# Minibinder edits against dihydrodipicolinate reductase

The target is dihydrodipicolinate reductase from Alphaproteobacteria.

Target sequence: MLRSLAICGVLMLAALPARAEFATVQDRATFLDLVAGRTLSRPMVTLKVTPDGAISGQGALWQVTGAWTWREGYFCRDLNWGGDALGYDCQVVLARGDTIRFVAERGRGDQAEFKLR

Starting binder sequence: SPEEEERIRKKAKAIARELIELADNPADERRSREILAKLEELEGLAKAAGSEELAEIAKKLFGLLKKAKAAGT

Predicted structure:
């Protein structure tokens, strides 16, 4: 009994372009590699996040100031905007290329995206 | 009155928050129209209060509405 197996075994694996998906930022060092020395920018909002735990910038017509810590995989921050306290919140951080996303309420709330410049 | 001016100032900040959100989704015509209506109300309140500071804030926020709508082009 002769067996002839014609195996079409060479698939041309087209290199699918890597889909640009957001990846969760899981530690403080990775977060600082993204943000330190850069400006986080979106329309009408600019922020700087520094390794000493400070936040500064501007939103629309008013100054933003604040403080942050990294806690158990979350970016936790307290912000003031033109004299108004915006409240303490811990946020999930994700990144995709030069885009960074924050998701409020430990990932259950609203999101905001910034360009890293 | 100082109390009225502070209330108007808080309205201006609320409008600014909405403008920031509109700029992230500038094709939202419903939100754009709602913000415009709030700005017209804010301008009237600033005029009635006789405050040049509040009138200037209202003017700057109108400019930001134009900028936010252009961000989607």
């Amino acid at each position: 009994m002769l067996r002839s197996l014609a195996i079409c075994g060479v698939l041309m694996l087209a290199a699918l372009p890597a889909r640009a998906e957001f990846a969760t930022v899981q530690d403080r060092a990775t977060f600082l590699d993204l943000v330190a020395g850069r400006t986080l920018s979106r329309p009408m909002v600019t922020l700087k996040v520094t390794p000493d735990g400070a936040i500064s910038g501007q939103g629309a017509l008013w100054q933003v100031t604040g403080a942050w810590t990294w806690r158990e995989g979350y970016f936790c921050r307290d912000l003031n905007w033109g004299g108004d306290a915006l409240g303490y919140d811990c946020q999930v951080v994700l990144a995709r290329g030069d885009t960074i996303r924050f998701v409020a309420e430990r990932g259950r709330g609203d999101q905001a995206e910034f360009k890293l410049r | 009155s100082p109390e009225e001016e502070e209330r108007i100032r808080k309205k201006a900040k609320a409008i600014a928050r909405e403008l920031i959100e509109l700029a992230d989704n500038p094709a939202d015509e419903r939100r754009s129209r709602e913000i415009l209506a709030k700005l017209e109300e804010l301008e009237g309140l600033a005029k009635a209060a006789g405050s040049e500071e509040l009138a200037e804030i209202a003017k700057k926020l109108f400019g930001l509405l134009k900028k936010a709508k252009a961000a989607g082009t």

Every structure and outcome here is computed, and none comes from a binding measurement.

## Helix 1 and the target's Arg42 and Trp81

On the binder's helix 1, Ala12 grazes the target's Trp62, and Asp24 forms a salt bridge with its Arg42. Should A12F with D24W be considered a gain-of-binding variant?

No, it is predicted to lose a great deal of binding. The candidate cannot be placed reliably on the target, so its contacts are unknown. Two large rings may crowd the interface, and tryptophan cannot replace the salt bridge. The starting design remains the incumbent, the best so far.

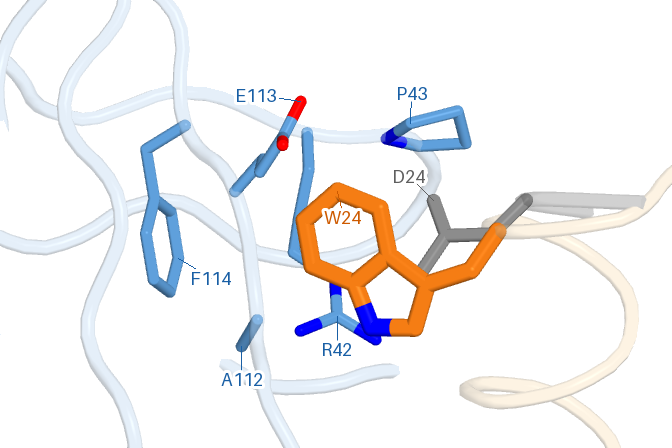
D24W, laid onto the earlier design's pose near the target's Arg42, Pro43 and Glu113, with the old side chain gray, the new one orange and target residues blue. The close-ups each come from a single predicted structure, whose polar contacts are dashed; some don't hold up in repeat predictions, and the text doesn't count them.

The binder's Arg17 lies against the target's Trp81, while Asp24 pairs with the target's Arg42. How does R17M with D24S compare with the incumbent?

It probably outperforms it, and both edits are carried forward. Met17 still packs on Trp81, and Ser24 hydrogen-bonds to Arg42. A flexible, uncharged methionine may suit the indole ring better than arginine does, while serine preserves a polar link. The gain belongs to the pair.

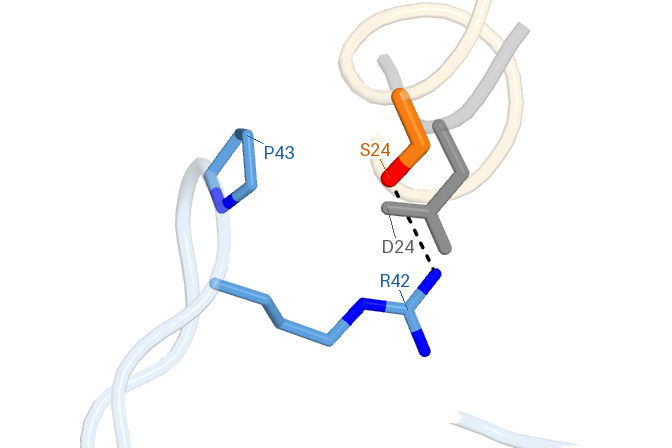
D24S beside the target's Arg42 and Pro43.

The binder's Lys13 packs on the target's Trp62 and Trp81, hydrogen-bonds to the backbone of Trp81 and Gly82, and pairs with Asp84. Ser24 bonds to the target's Arg42. Does K13R with S24D reduce affinity?

No, predicted affinity seems steady, and the incumbent stays. Arg13 keeps the tryptophan contacts, the Gly82 bond and the salt bridge. It adds packing on Gly82 and Asp84 but drops the Trp81 backbone bond. Asp24 restores the Arg42 salt bridge. Each site appears to trade one workable polar arrangement for another.

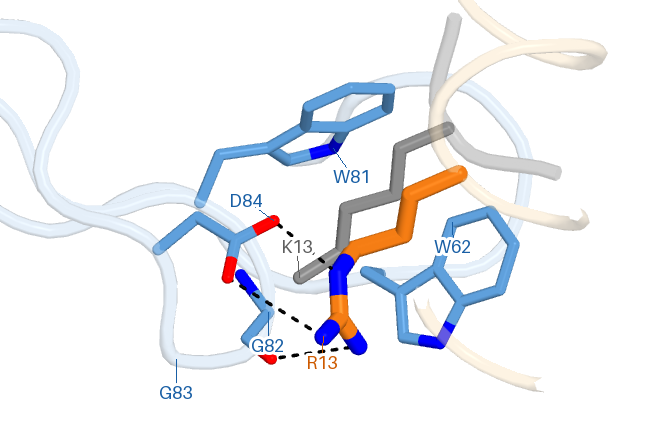
K13R among the target's Trp62, Trp81, Gly82 and Asp84.

## Helices 1 and 3 around the target's Met44

The binder's Ile20 rests on the target's Met44 and Val45, one helical turn from Ser24 and its bond to the target's Arg42. What's the verdict on I20E with S24K?

Unfavourable, with much weaker predicted binding. Glu20 packs on Arg42 and Met44, forming a salt bridge with the first and a backbone hydrogen bond with the second, but loses Val45. Lys24 brings positive charge close to Arg42. Repulsion and a carboxylate in a hydrophobic site probably outweigh the new bonds and the added packing of binder Ala12 on target Trp62.

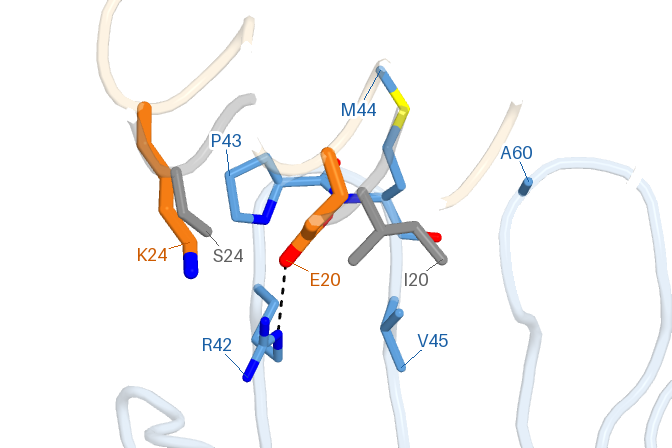
I20E and S24K near the target's Arg42, Met44 and Val45.

Leu64, on the binder's helix 3, touches the target's Met44 and Leu61, and Ser24 bonds to its Arg42. Should S24W with L64M count as a gain of binding?

No, it loses binding in the prediction and is set aside. Trp24 lies against the target's Arg42 and Glu113 without the hydrogen bond. Met64 keeps leucine's partners and adds the target's Ala60. The lost polar link or methionine's extra flexibility could be responsible, but touching more residues does not ensure a better design.

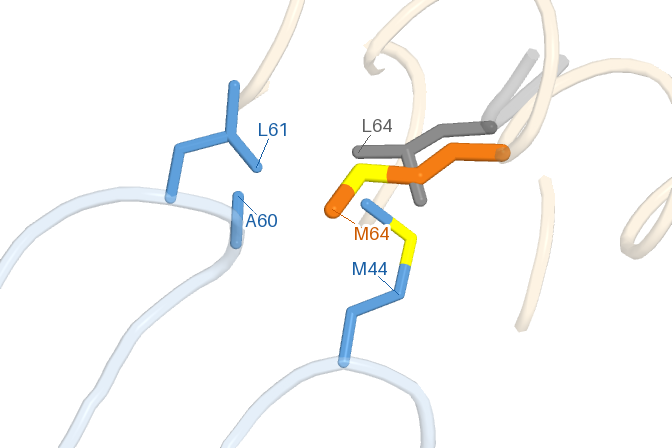
L64M beside the target's Met44, Ala60 and Leu61.

The binder's Lys13 spans the target's Trp62, Trp81, Gly82 and Asp84, whereas Ala68 on helix 3 has no lasting target contact. How does K13R with A68V compare with the incumbent?

It probably outperforms it, and both edits join the incumbent. Arg13 packs on all four residues, bonding to the Gly82 backbone and pairing with Asp84. Val68 reaches the target's Met44, and binder Ala12 settles against Trp62. K13R brought no gain alongside S24D, which hints that valine's added hydrophobic contact matters, though neither edit is tested alone.

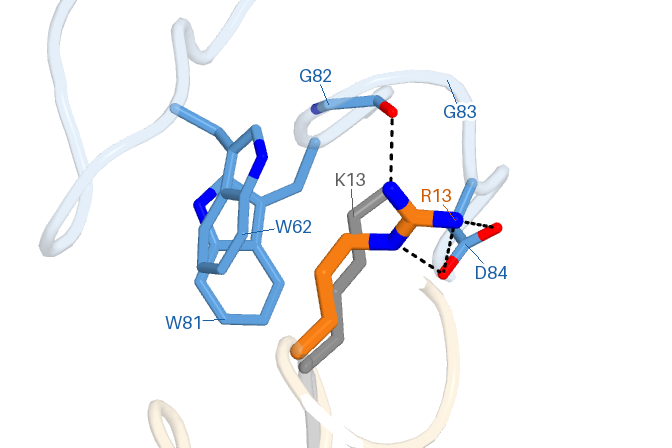
K13R beside the target's Trp62, Trp81, Gly82 and Asp84.

## The binder's periphery and the target's Asp84 and Arg42

Glu52 and Lys59, on the binder's helix 3, make no steady contact with the target. Does E52D with K59R reduce affinity?

No, computed affinity seems steady, and neither edit is kept. Asp52 and Arg59 also stay clear of the target. Both preserve their charge, so the interface presumably sees little difference.

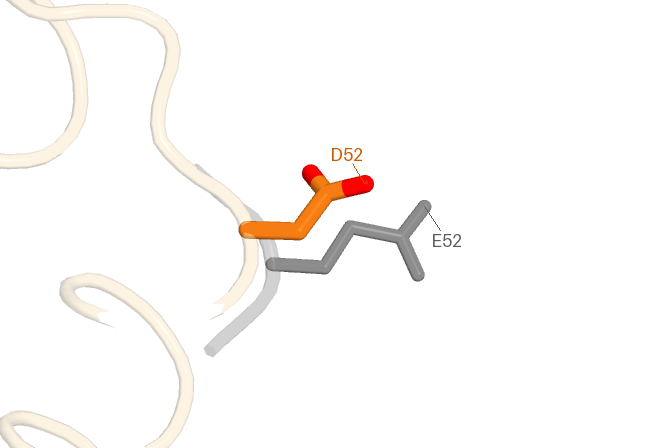
E52D, with no target residue close enough to be drawn.

The binder's Arg13 packs across the target's Trp62 and Trp81 while bonding to its Gly82 and Asp84. Met17 also covers Trp81. What's the verdict on R13Y with M17E?

Unfavourable: modelled binding weakens. Tyr13 touches Trp62 and Asp84 and bonds to the backbone of the target's Gly83, but the salt bridge is gone. Glu17 stays on Trp81, which binder Ile20 now touches too, and binder Glu6 no longer sits near the like-charged Asp84. The missing ion pair and an acid against an aromatic ring are both plausible costs.

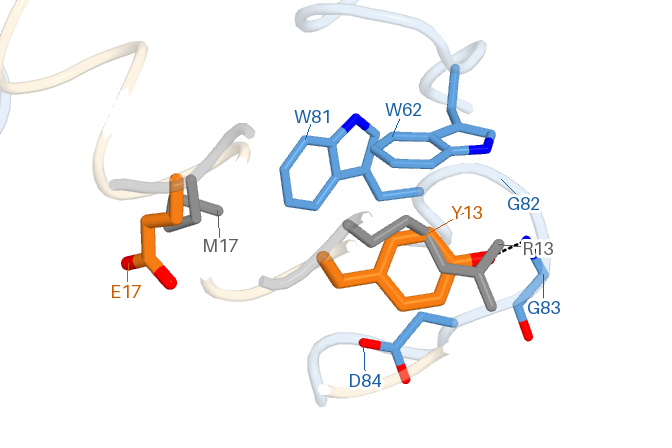
R13Y and M17E near the target's Trp62, Trp81, Gly83 and Asp84.

The binder's Ser24 hydrogen-bonds to the target's Arg42, and Arg30 on helix 2 has no stable target partner. Is S24D with R30E a gain-of-binding variant?

No, the predicted effect is neutral, so the incumbent holds. Asp24 forms a salt bridge with Arg42, and Glu30 remains off the interface. The ion pair may be worth no more than serine's bond because charged groups must shed tightly held water to meet.

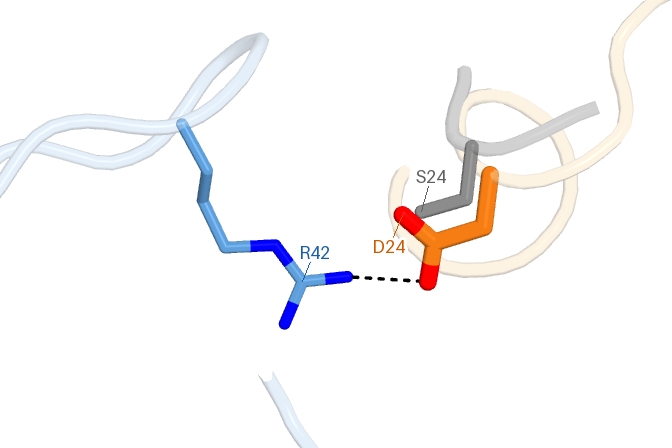
S24D beside the target's Arg42.

On the binder's helix 1, Glu21 only brushes the target's Arg42, while Ser24 bonds to it. How does E21K with S24D compare with the incumbent?

It probably matches it and is not adopted. Lys21 just reaches the target's Asp110, and Asp24 pairs with Arg42. Position 21 seems too marginal for a charge reversal to matter much.

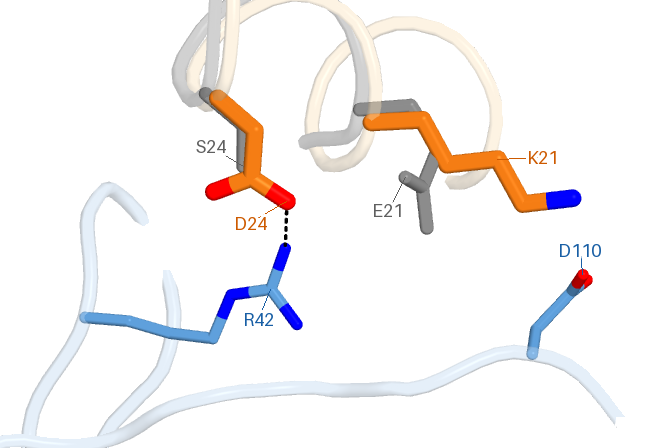
S24D and E21K near the target's Arg42 and Asp110.

The binder's Lys11, on helix 1, has no regular target contact, and Ser24 holds its bond to the target's Arg42. Does K11R with S24D reduce affinity?

No, predicted affinity again seems steady, and the incumbent is unchanged. Arg11 finds no partner, while Asp24 makes the familiar salt bridge. These repeated ties suggest that serine and aspartate serve about equally well at position 24.

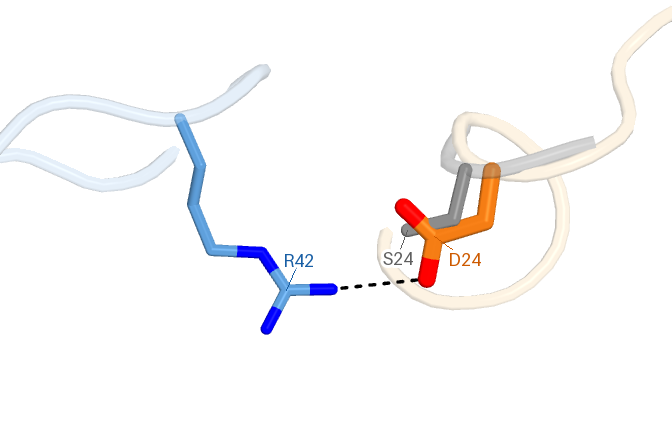
S24D facing the target's Arg42.

## The binder's contact face, from the target's Asp84 to its Pro43

The binder's Lys10 forms a salt bridge with the target's Asp84, and Ile20 packs on its Met44 and Val45. What's the verdict on K10R with I20Q?

Unfavourable, with far weaker binding expected. Arg10 makes no steady contact despite keeping the charge. Gln20 leaves the hydrophobic pair, lying on the target's Arg42 and bonding to its Pro43 backbone. The binder also loses Ser24's bond to Arg42 and Arg13's packing on target Gly82. As with glutamate, a polar residue seems a poor substitute for Ile20, although the lost salt bridge may contribute.

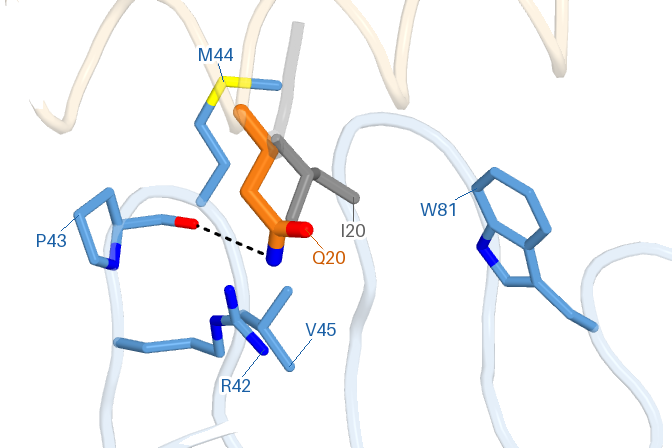
I20Q near the target's Arg42, Pro43, Met44 and Val45.

The binder's Arg13 bonds to the target's Gly82 and Asp84, and shares the target's Trp81 with Met17. Should R13K with M17R, which restores two starting residues, be considered a gain of binding?

No, it is predicted to lose binding, and the incumbent keeps Arg13 and Met17. Lys13 retains the salt bridge and bonds to the Trp81 and Gly82 backbone, while Arg17 packs on Trp81. Such similar contacts explain little. Since lysine and arginine looked comparable at position 13 alongside S24D, losing methionine's nonpolar surface is a reasonable but unproven explanation.

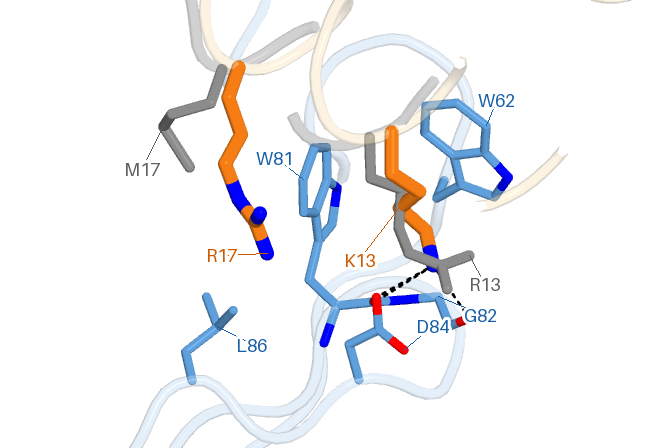
R13K and M17R beside the target's Trp62, Trp81, Gly82 and Asp84.

The binder's Lys10 and Arg13 both form salt bridges with the target's Asp84, and Arg13 also bonds to its Gly82 backbone. How does K10F with R13H compare with the incumbent?

It probably underperforms it and is dropped. Phe10 hardly reaches Asp84. His13 preserves packing on the target's Trp62, Trp81, Gly82 and Asp84, but makes neither of arginine's polar bonds. Packing alone seems insufficient at this acidic loop, even with binder Glu6 no longer close to Asp84.

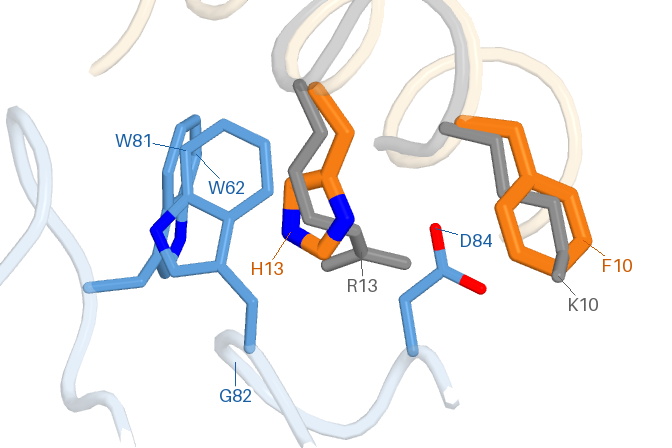
R13H and K10F near the target's Trp62, Trp81, Gly82 and Asp84.

The binder's Ala12 sits against the target's Trp62, and Ala16 against both Trp62 and Trp81. Does A12L with A16S reduce affinity?

Yes, predicted affinity seems to fall sharply. Leu12 still packs on Trp62, while Ser16 hydrogen-bonds to it and touches Trp81. Nearby contacts shift: binder Arg13 leaves Trp81, Arg9 meets Trp62, and Ile20 gains the target's Gly59 and Trp81. Extra bulk or a hydroxyl in this close aromatic fit may reseat the helix.

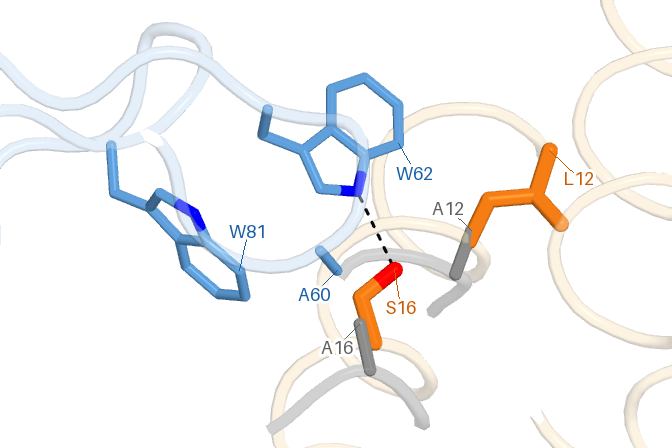
A16S and A12L beside the target's Ala60, Trp62 and Trp81.

The binder's Lys10 pairs with the target's Asp84, and Ala23 rests on its Pro43. What's the verdict on K10W with A23E?

Unfavourable: computed binding is much weaker. Trp10 only skims Asp84, forfeiting the salt bridge. Glu23 packs on Pro43 and the target's Met44 and bonds to the Met44 backbone. That bond probably cannot repay the lost ion pair and the cost of pressing a charge against nonpolar residues.

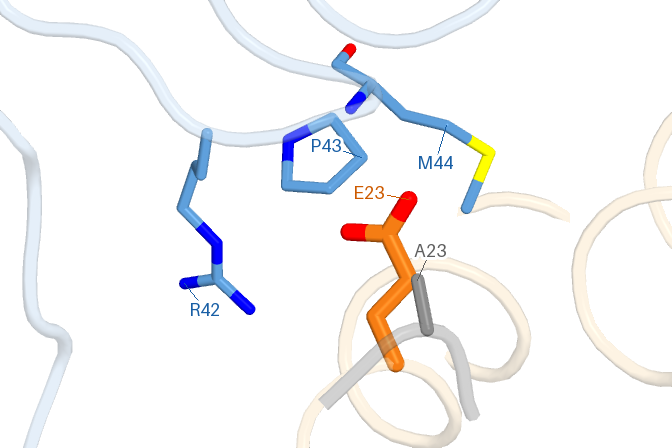
A23E near the target's Arg42, Pro43 and Met44.

The binder's Ala16 nestles against the target's Trp62 and Trp81, and Lys10 pairs with its Asp84. Is K10P with A16I a gain-of-binding variant?

No, a large loss of binding is predicted. Pro10 has no steady target contact. Ile16 touches both tryptophans, but binder Arg13 stops packing on target Gly82. Proline lacks the backbone NH that a helix needs, and branched isoleucine may be too large for alanine's place, so either edit could disturb the fit.

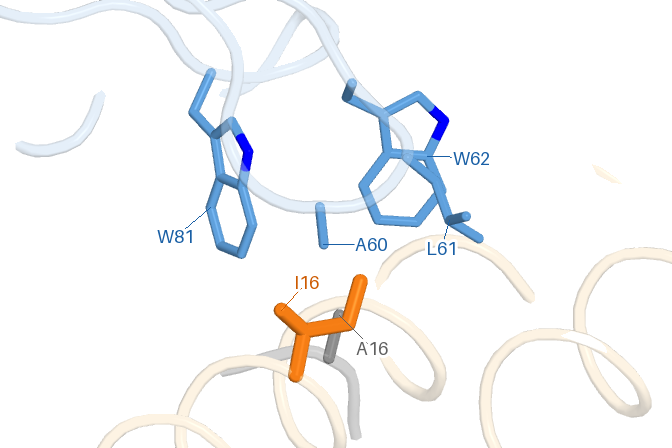
A16I beside the target's Leu61, Trp62 and Trp81.

The binder's Ile20 covers the target's Met44 and Val45, and Ile57 on helix 3 packs on its Trp62. How does I20L with I57K compare with the incumbent?

It probably underperforms it by a wide margin. Leu20 keeps both partners, although binder Ala23 loses the target's Pro43. Lys57 lies against the target's Leu61 and Trp62 with no salt bridge. An unpaired charge on this hydrophobic patch is a likely cost, and leucine's different branching may also alter the seating.

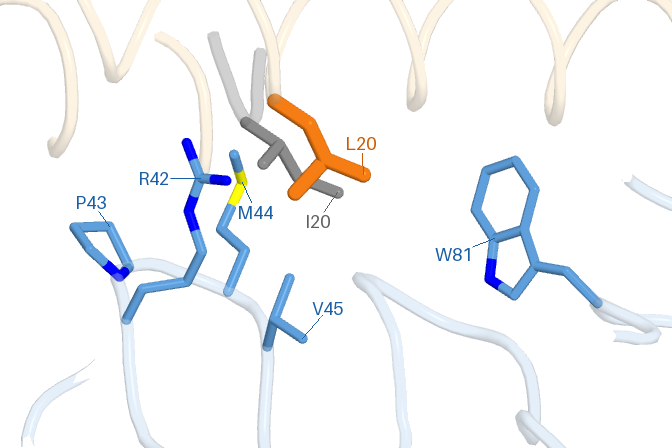
I20L near the target's Pro43, Met44 and Val45.

## The whole interface

The best design carries K13R, R17M, D24S and A68V. It is predicted to bind better than the start, with a confidently modelled interface.

Final binder sequence: SPEEEERIRKKARAIAMELIELASNPADERRSREILAKLEELEGLAKAAGSEELAEIAKKLFGLLKKVKAAGT

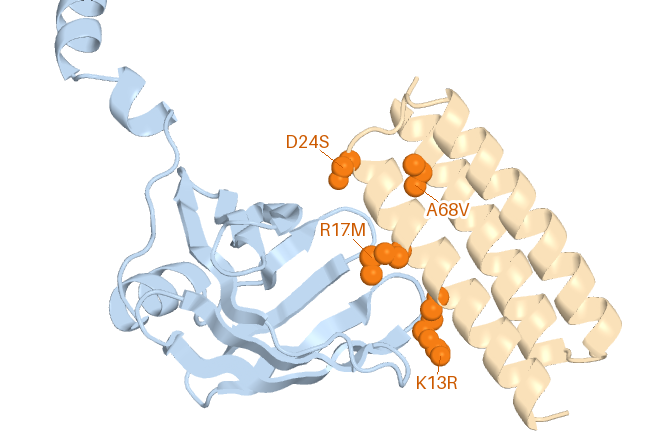
The final complex, with the target pale blue, the binder pale orange and side chains that differ from the start as orange spheres.

The predictions favor a nonpolar centre with polar contacts at either end, although paired edits leave each position's share uncertain. Against the target's Trp62 and Trp81, they favor small alanines at binder positions 12 and 16, methionine at 17 and isoleucine at 57. Around the target's Pro43, Met44 and Val45, they favor the binder's Ile20, Ala23 and Val68, supported by Leu19 and Leu64. The binder's Lys60 and Leu61, never varied, join Leu64 on the target's Leu61.

At the target's Asp84 loop, the favored binder residues are Lys10 and a long positive side chain at 13, arginine in the best design. Opposite the target's Arg42, binder position 24 suits serine or aspartate. The swaps tried at binder positions 11, 21, 30, 52 and 59 appear to matter little.

The predictions argue against enlarging the close-fitting alanines, placing polar or charged groups on the hydrophobic patches, giving up the Asp84 salt bridges, putting proline within helix 1, and facing Arg42 with lysine or tryptophan.